Mutating an antibody against a YdaS family helix-turn-helix protein

The target was a YdaS family helix-turn-helix protein from Burkholderiales.

Target sequence, possibly a single domain: MTNALHRAIAACDGAGALASAIGVSVQRLSNWRTRGIPTDVCPLIERATRERGKPVLCEELRPDVLWSVLRQAGPMSVPTAADQVERRAA

Starting antibody Fv, numbered sequentially along each chain: VH: EVQLVESGGGLVQPGGSLRLSCAASGFTISDYSIHWVRQAPGKGLEWVARINPDSGSTRYADSVKGRFTISADTSKNTAYLQMNSLRAEDTAVYYCSRWDYDDYGPSDVWGQGTLVTVSS VL: DIQMTQSPSSLSASVGDRVTITCRASQDIFGLVAWYQQKPGKAPKLLIYSYNSRASGVPSRFSGSRSGTDFTLTISSLQPEDFATYYCQQYFSPLSTFGQGTKVEIK

All structures and binding effects described here are computed estimates that only experiments could confirm.

1. VL Arg54Ser underperformed the starting design in silico. This CDR-L2 arginine had made no steady contact with the target, yet the mutant could not be placed with confidence. The contacts did not explain the result, and the starting design was kept.

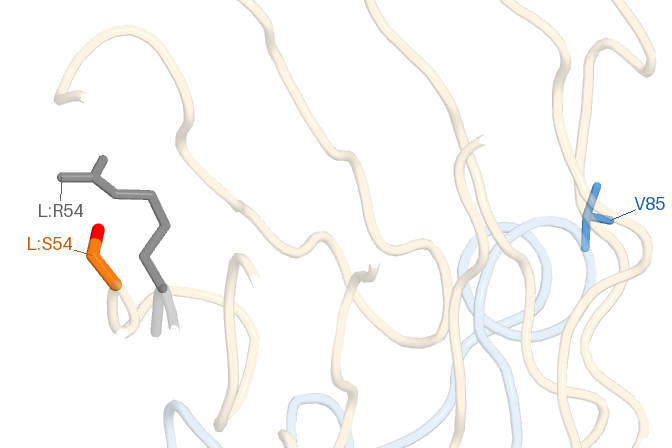
VL Arg54Ser near target Val85, with the old side chain in gray, the new one in orange and the target in blue. Dashes in these pictures mark polar contacts in a single prediction; the text goes by what most predictions agree on, which may be fewer bonds.

2. VH Ser33Asp/Asp102Phe was expected to reduce affinity. Ser33 in CDR-H1 had only grazed target Gly23, and Asp102 in CDR-H3 had grazed target Arg28. The mutant's binding position was uncertain. Adding a charge beside the glycine or removing one beside the arginine could each have hurt.

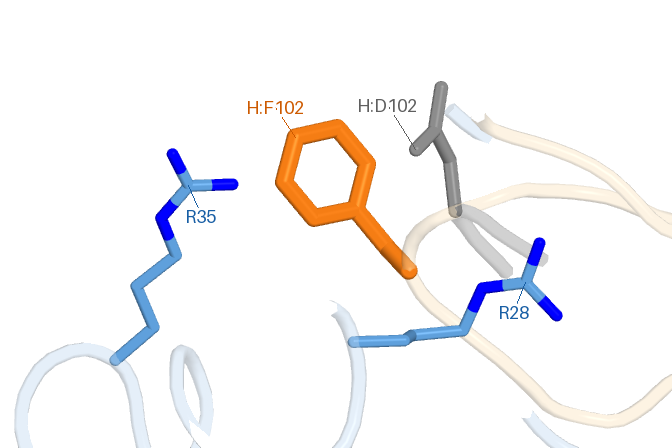
VH Asp102Phe with target Arg28 and Arg35.

3. VH Asp31Ile/Asp103Gly outperformed the starting design in silico and became the best design so far. In CDR-H1, Asp31 had lacked a steady contact, whereas Ile31 hydrogen-bonded through its backbone to target Arg28. In CDR-H3, Gly103 gave up the aspartate's marginal contact with that arginine. Since the new bond used the main chain, the gain may have come from loop positioning, and neither mutation could be credited alone.

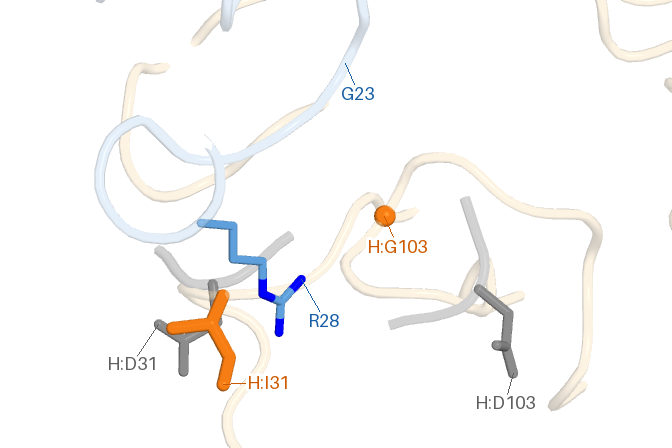
VH Asp31Ile/Asp103Gly with target Gly23 and Arg28.

4. VH Tyr32Trp/VL Phe30His was predicted to be highly damaging. Tyr32 in CDR-H1 had merely brushed target Arg28, but Phe30 in CDR-L1 had rested against target Pro43, Trp67 and Arg71. No reliable complex emerged. The smaller, more polar histidine probably suited that largely nonpolar patch less well, although the bulkier VH tryptophan could also have contributed.

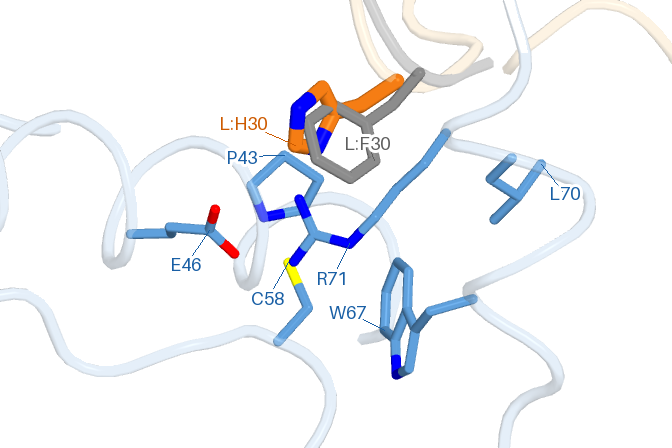
VL Phe30His, laid onto the earlier design's pose, with target Pro43, Glu46, Cys58, Trp67, Leu70 and Arg71.

5. VH Ser33Asn/VL Tyr91Ile fell far below the best design so far in silico. Ser33 had lightly touched target Gly23, as had Tyr91 in CDR-L3 with target Asp40 and Leu44. The mutant had no dependable pose. Like aspartate before it, asparagine may have been too large at VH 33, while isoleucine removed a ring and a hydroxyl near an acidic residue.

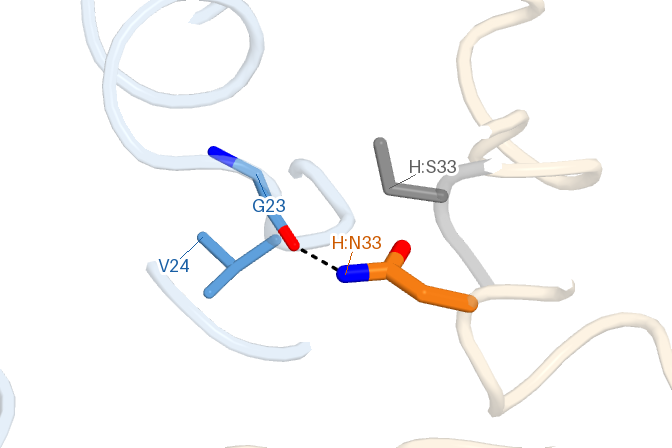
VH Ser33Asn with target Gly23 and Val24.

6. VL Leu32Pro was expected to reduce affinity sharply. This CDR-L1 leucine had lain against Asp40, Pro43 and Leu44 on a target helix, and without it the complex could not be modelled confidently. Proline has a shorter reach and restricts the backbone, so it plausibly lost that fit.

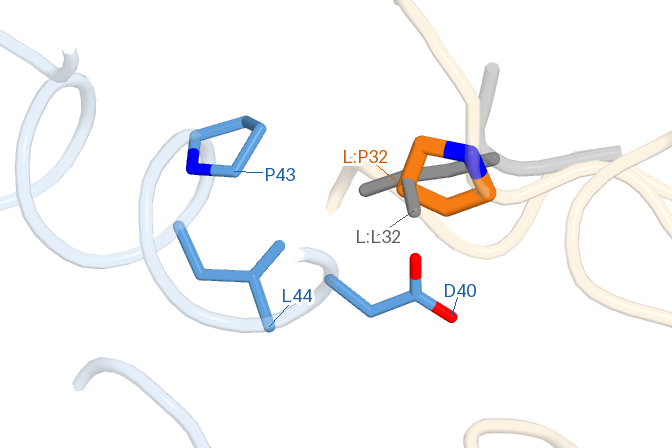
VL Leu32Pro, laid onto the earlier design's pose, with target Asp40, Pro43 and Leu44.

7. VH Asp54Ile underperformed by a wide margin in silico. Asp54 in CDR-H2 had sat against target Ser25, just before a helix begins, and the mutant's placement was unreliable. The first turn of a helix exposes backbone NH groups, which a carboxylate can satisfy and a hydrocarbon cannot. That offered a likely reason for the loss.

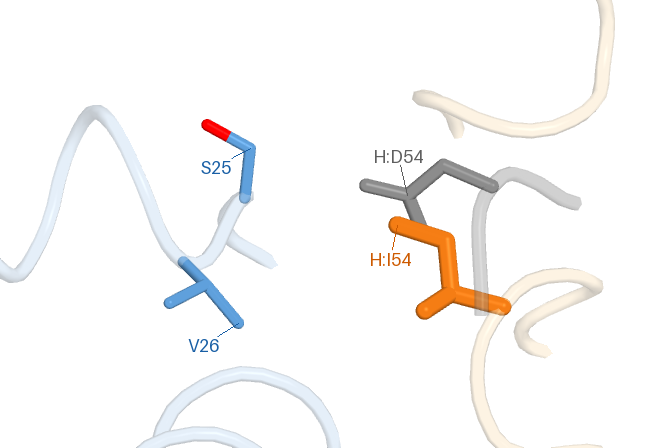
VH Asp54Ile with target Ser25 and Val26.

8. For VH Ile31Val/VL Leu32Met, the prediction was severe damage. The backbone bond from Ile31 to target Arg28 and the packing of Leu32 on target Asp40, Pro43 and Leu44 gave way to an uncertain pose. Both substitutions were conservative, and valine retains the same backbone groups. Flexible methionine may have fitted less well than branched leucine, but the two effects were not separated.

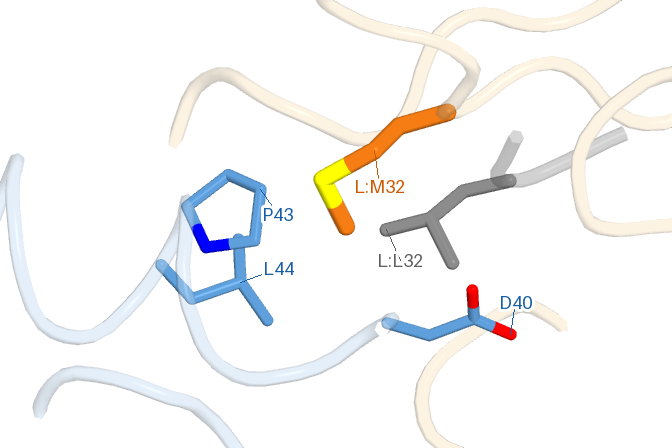
VL Leu32Met with target Asp40, Pro43 and Leu44.

9. VH Asp54Leu was also expected to reduce affinity greatly. The aspartate's contact with target Ser25 was again replaced by no convincing arrangement. Leucine branches farther from the backbone than isoleucine and resembles aspartate in shape, so the two results together suggested that polarity or charge mattered here.

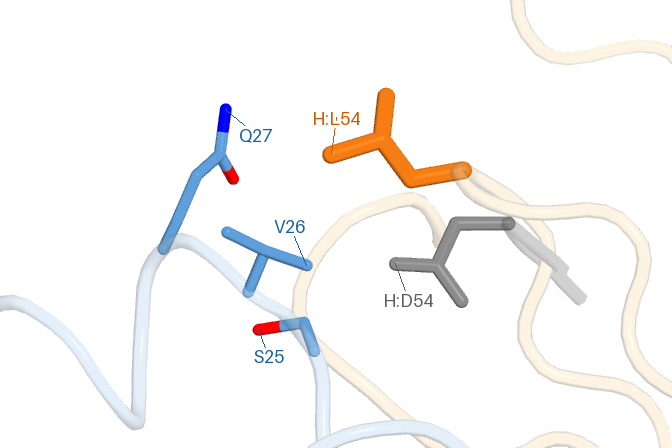
VH Asp54Leu with target Ser25, Val26 and Gln27.

10. VL Ser50Asp was predicted to be strongly damaging. The CDR-L2 serine had hydrogen-bonded to target Asp40, and the mutant found no trustworthy pose. A hydroxyl can donate a hydrogen bond to a carboxylate, whereas a second carboxylate normally cannot and would probably have repelled it.

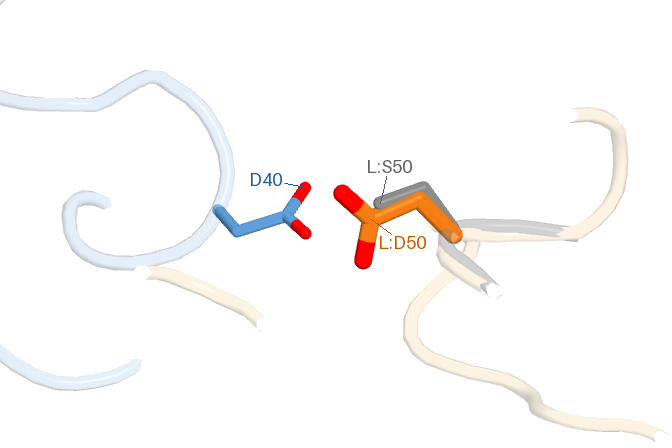
VL Ser50Asp, laid onto the earlier design's pose, with target Asp40.

11. VL Leu32Phe heavily underperformed the best design so far in silico. Leucine's fit against target Asp40, Pro43 and Leu44 was exchanged for a poorly defined complex, perhaps because the ring needed more room. Together with the proline and methionine mutants, this suggested that the site required a particular shape as well as hydrophobicity.

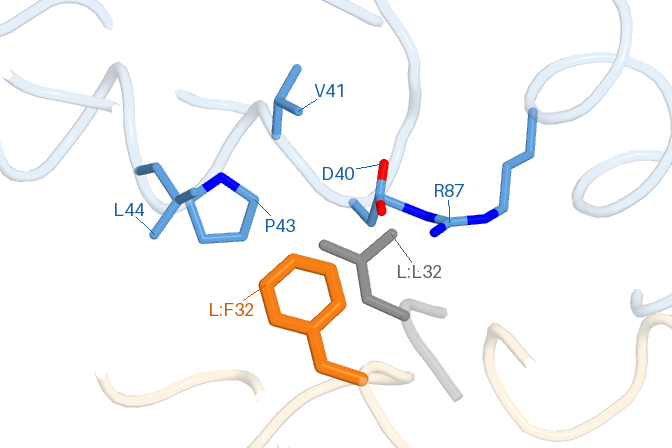
VL Leu32Phe with target Asp40, Val41, Pro43, Leu44 and Arg87.

12. VH Tyr101Phe/VL Phe30Trp was expected to enhance affinity greatly and became the best design so far. Tyr101 in CDR-H3 had held no steady contact in the preceding design, but Phe101 settled against target Val24, Val41 and Leu44. Losing the hydroxyl probably made this nonpolar surface easier to occupy. VL Trp30 kept the phenylalanine's contacts with target Pro43, Trp67 and Arg71, and its larger ring system also reached Glu46, Cys58 and Leu70. The pose shifted: VH Ile31 met target Gln27, VH Arg50 met target Gly23, and VH Asn52 moved its packing from target Gly23 to Val24. Both mutations added packing, and their shares of the gain were unknown.

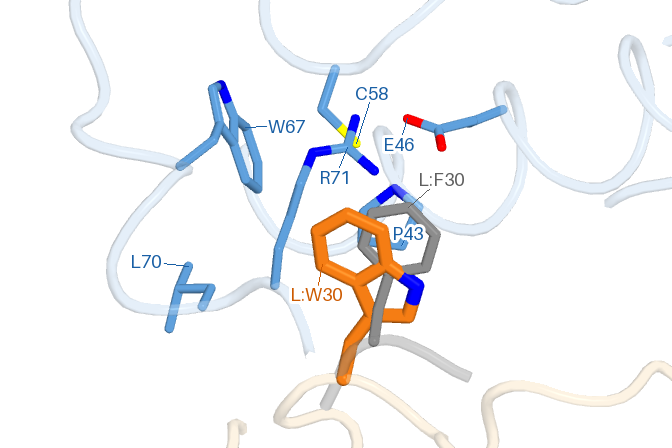
VL Phe30Trp with target Pro43, Glu46, Cys58, Trp67, Leu70 and Arg71.

13. VH Asn52Asp was predicted to be very damaging. The CDR-H2 asparagine had hydrogen-bonded to the backbone of target Gly23 and leaned on Val24, whereas aspartate only skimmed target Ser20 and Gly23. As the pose moved, VH Ile31 lost its backbone bonds to target Ser25 and Arg28, and VH Ser57 lost its packing on target Ser20. Despite their similar size, only asparagine has a side-chain NH2 to offer a backbone carbonyl, which probably explained the difference.

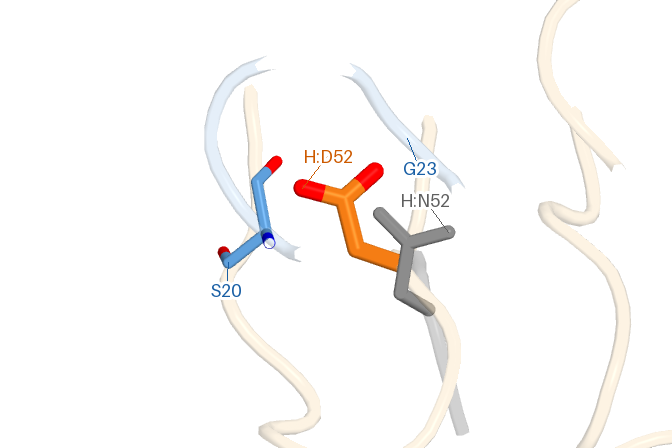
VH Asn52Asp with target Ser20 and Gly23, showing the old binder laid onto the new pose.

14. VH Asp100Gly/Asp102Glu underperformed in silico. Both CDR-H3 aspartates had formed salt bridges with target Arg28, and Asp102 had also packed against it. Gly100 made no steady contact, and Glu102, though still negative, hardly reached the arginine. In the altered pose, VH Tyr104 gained target Val41 and Leu44, but VH Phe101 left target Val24 and Val41, and VL Tyr91 lost its hydrogen bond to target Asp40. The salt bridges had apparently helped position the loop.

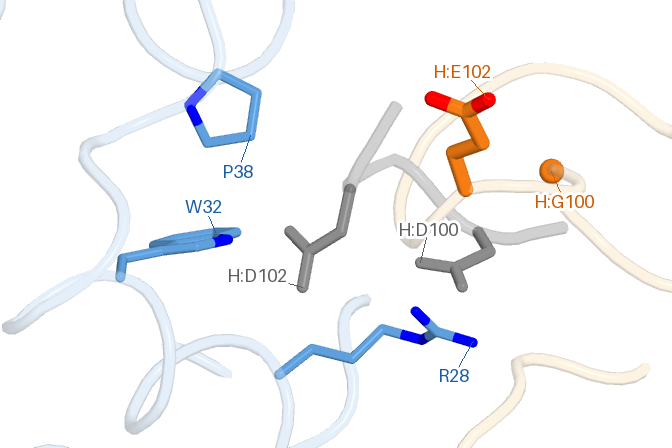
VH Asp100Gly/Asp102Glu with target Arg28, Trp32 and Pro38.

15. A large drop in affinity was expected for VH Ser33Arg/VL Trp30Glu. Ser33 had been hydrogen-bonded to the backbone of target Gly23, and Trp30 had covered the patch around target Pro43, Trp67 and Leu70. The mutant could not be positioned reliably. Arginine probably crowded a serine-sized space, while glutamate removed the aromatic surface and brought a like charge toward target Glu46. Either might have sufficed.

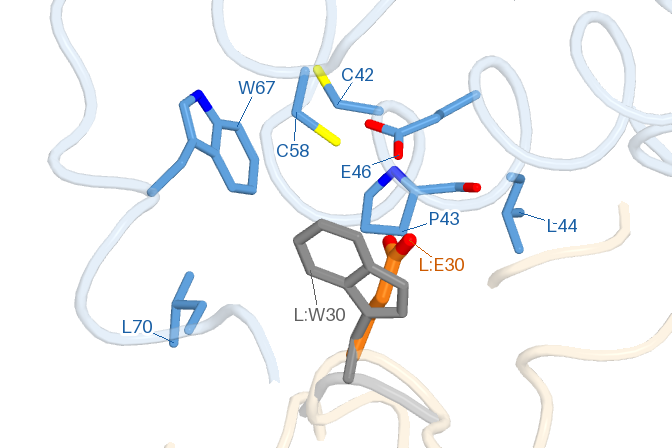
VL Trp30Glu, laid onto the earlier design's pose, with target Cys42, Pro43, Leu44, Glu46, Cys58, Trp67 and Leu70.

16. VH Asp102Gln/VL Tyr51Trp substantially underperformed in silico. Gln102 still lay against target Arg28 and hydrogen-bonded to target Trp32, but being neutral it could not keep the salt bridge. In CDR-L2, Trp51 touched target Leu70 just as tyrosine had. The pose shifted, and the lost charge pairing was a plausible cause of the decline, although the larger VL ring could not be excluded.

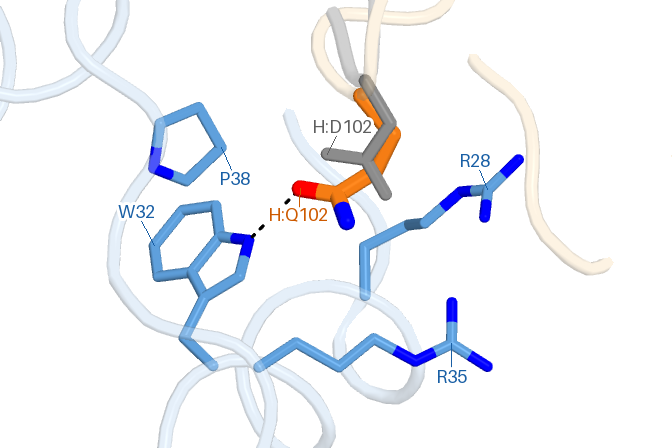
VH Asp102Gln with target Arg28, Trp32, Arg35 and Pro38.

17. VL Ala55Pro was predicted to be advantageous and was kept. Neither residue at this CDR-L2 position made steady contact with the target. Elsewhere, VH Asn52 regained packing on target Gly23, and VH Phe101 added target Asp40. Proline may have stiffened its loop, but the contacts did not establish how it helped.

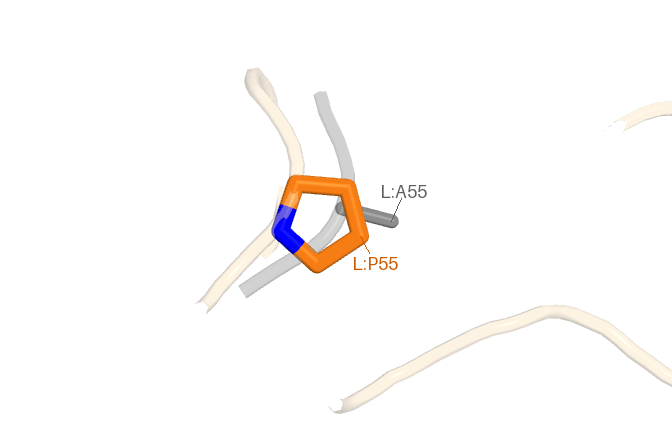
VL Ala55Pro, with no target residue close enough to be drawn.

This last mutant was the best design overall, carrying VH Asp31Ile/Tyr101Phe/Asp103Gly and VL Phe30Trp/Ala55Pro. It far outperformed the starting design in silico, and its interface was predicted with confidence.

Final design: VH: EVQLVESGGGLVQPGGSLRLSCAASGFTISIYSIHWVRQAPGKGLEWVARINPDSGSTRYADSVKGRFTISADTSKNTAYLQMNSLRAEDTAVYYCSRWDFDGYGPSDVWGQGTLVTVSS VL: DIQMTQSPSSLSASVGDRVTITCRASQDIWGLVAWYQQKPGKAPKLLIYSYNSRPSGVPSRFSGSRSGTDFTLTISSLQPEDFATYYCQQYFSPLSTFGQGTKVEIK

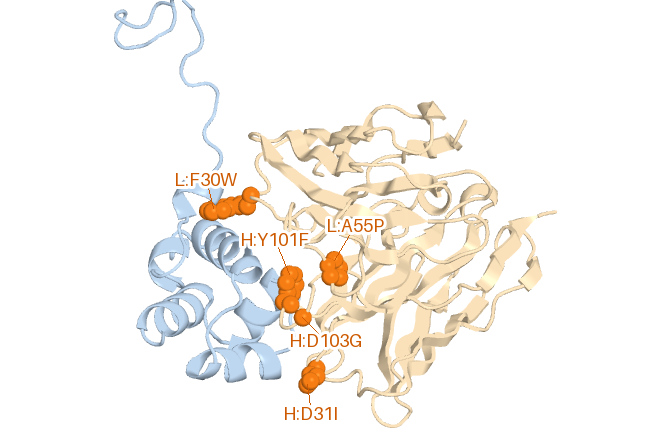
The final complex, with the target in pale blue, the antibody in pale orange and the side chains that differ from the start as orange spheres.

The predictions favored aromatic side chains on two largely nonpolar parts of the target: tryptophan at VL 30 across Pro43, Cys58, Trp67 and Leu70, and phenylalanine at VH 101 against Val24, Val41 and Leu44. These were introduced together. Leucine was preferred at VL 32, on target Asp40, Pro43 and Leu44, while VL Phe92 and Pro94, never varied, covered target Arg47.

The favored polar residues matched their partners closely. Target Arg28 paired with aspartates at VH 100 and 102 and with the backbone of VH Ile31. Target Asp40 took hydrogen bonds from the neutral VL Ser50 and Tyr91. The backbone of target Gly23 was met by small polar residues, VH Ser33 and Asn52, while VH Asp54 bonded to the backbone of target Val26 and Gln27. VH Arg50, Ser57 and Arg59, also untested, held target Ser20.

The predictions argued against negative charge at VL 50 or VH 52, aliphatic residues at VH 54, and proline or phenylalanine at VL 32. On the weaker evidence of double mutants, they also disfavored enlarging VH 33, putting smaller polar residues at VL 30, and replacing the aspartates that paired with target Arg28. Positions without target contacts still needed care, since serine at VL 54 lowered predicted affinity and proline at VL 55 raised it.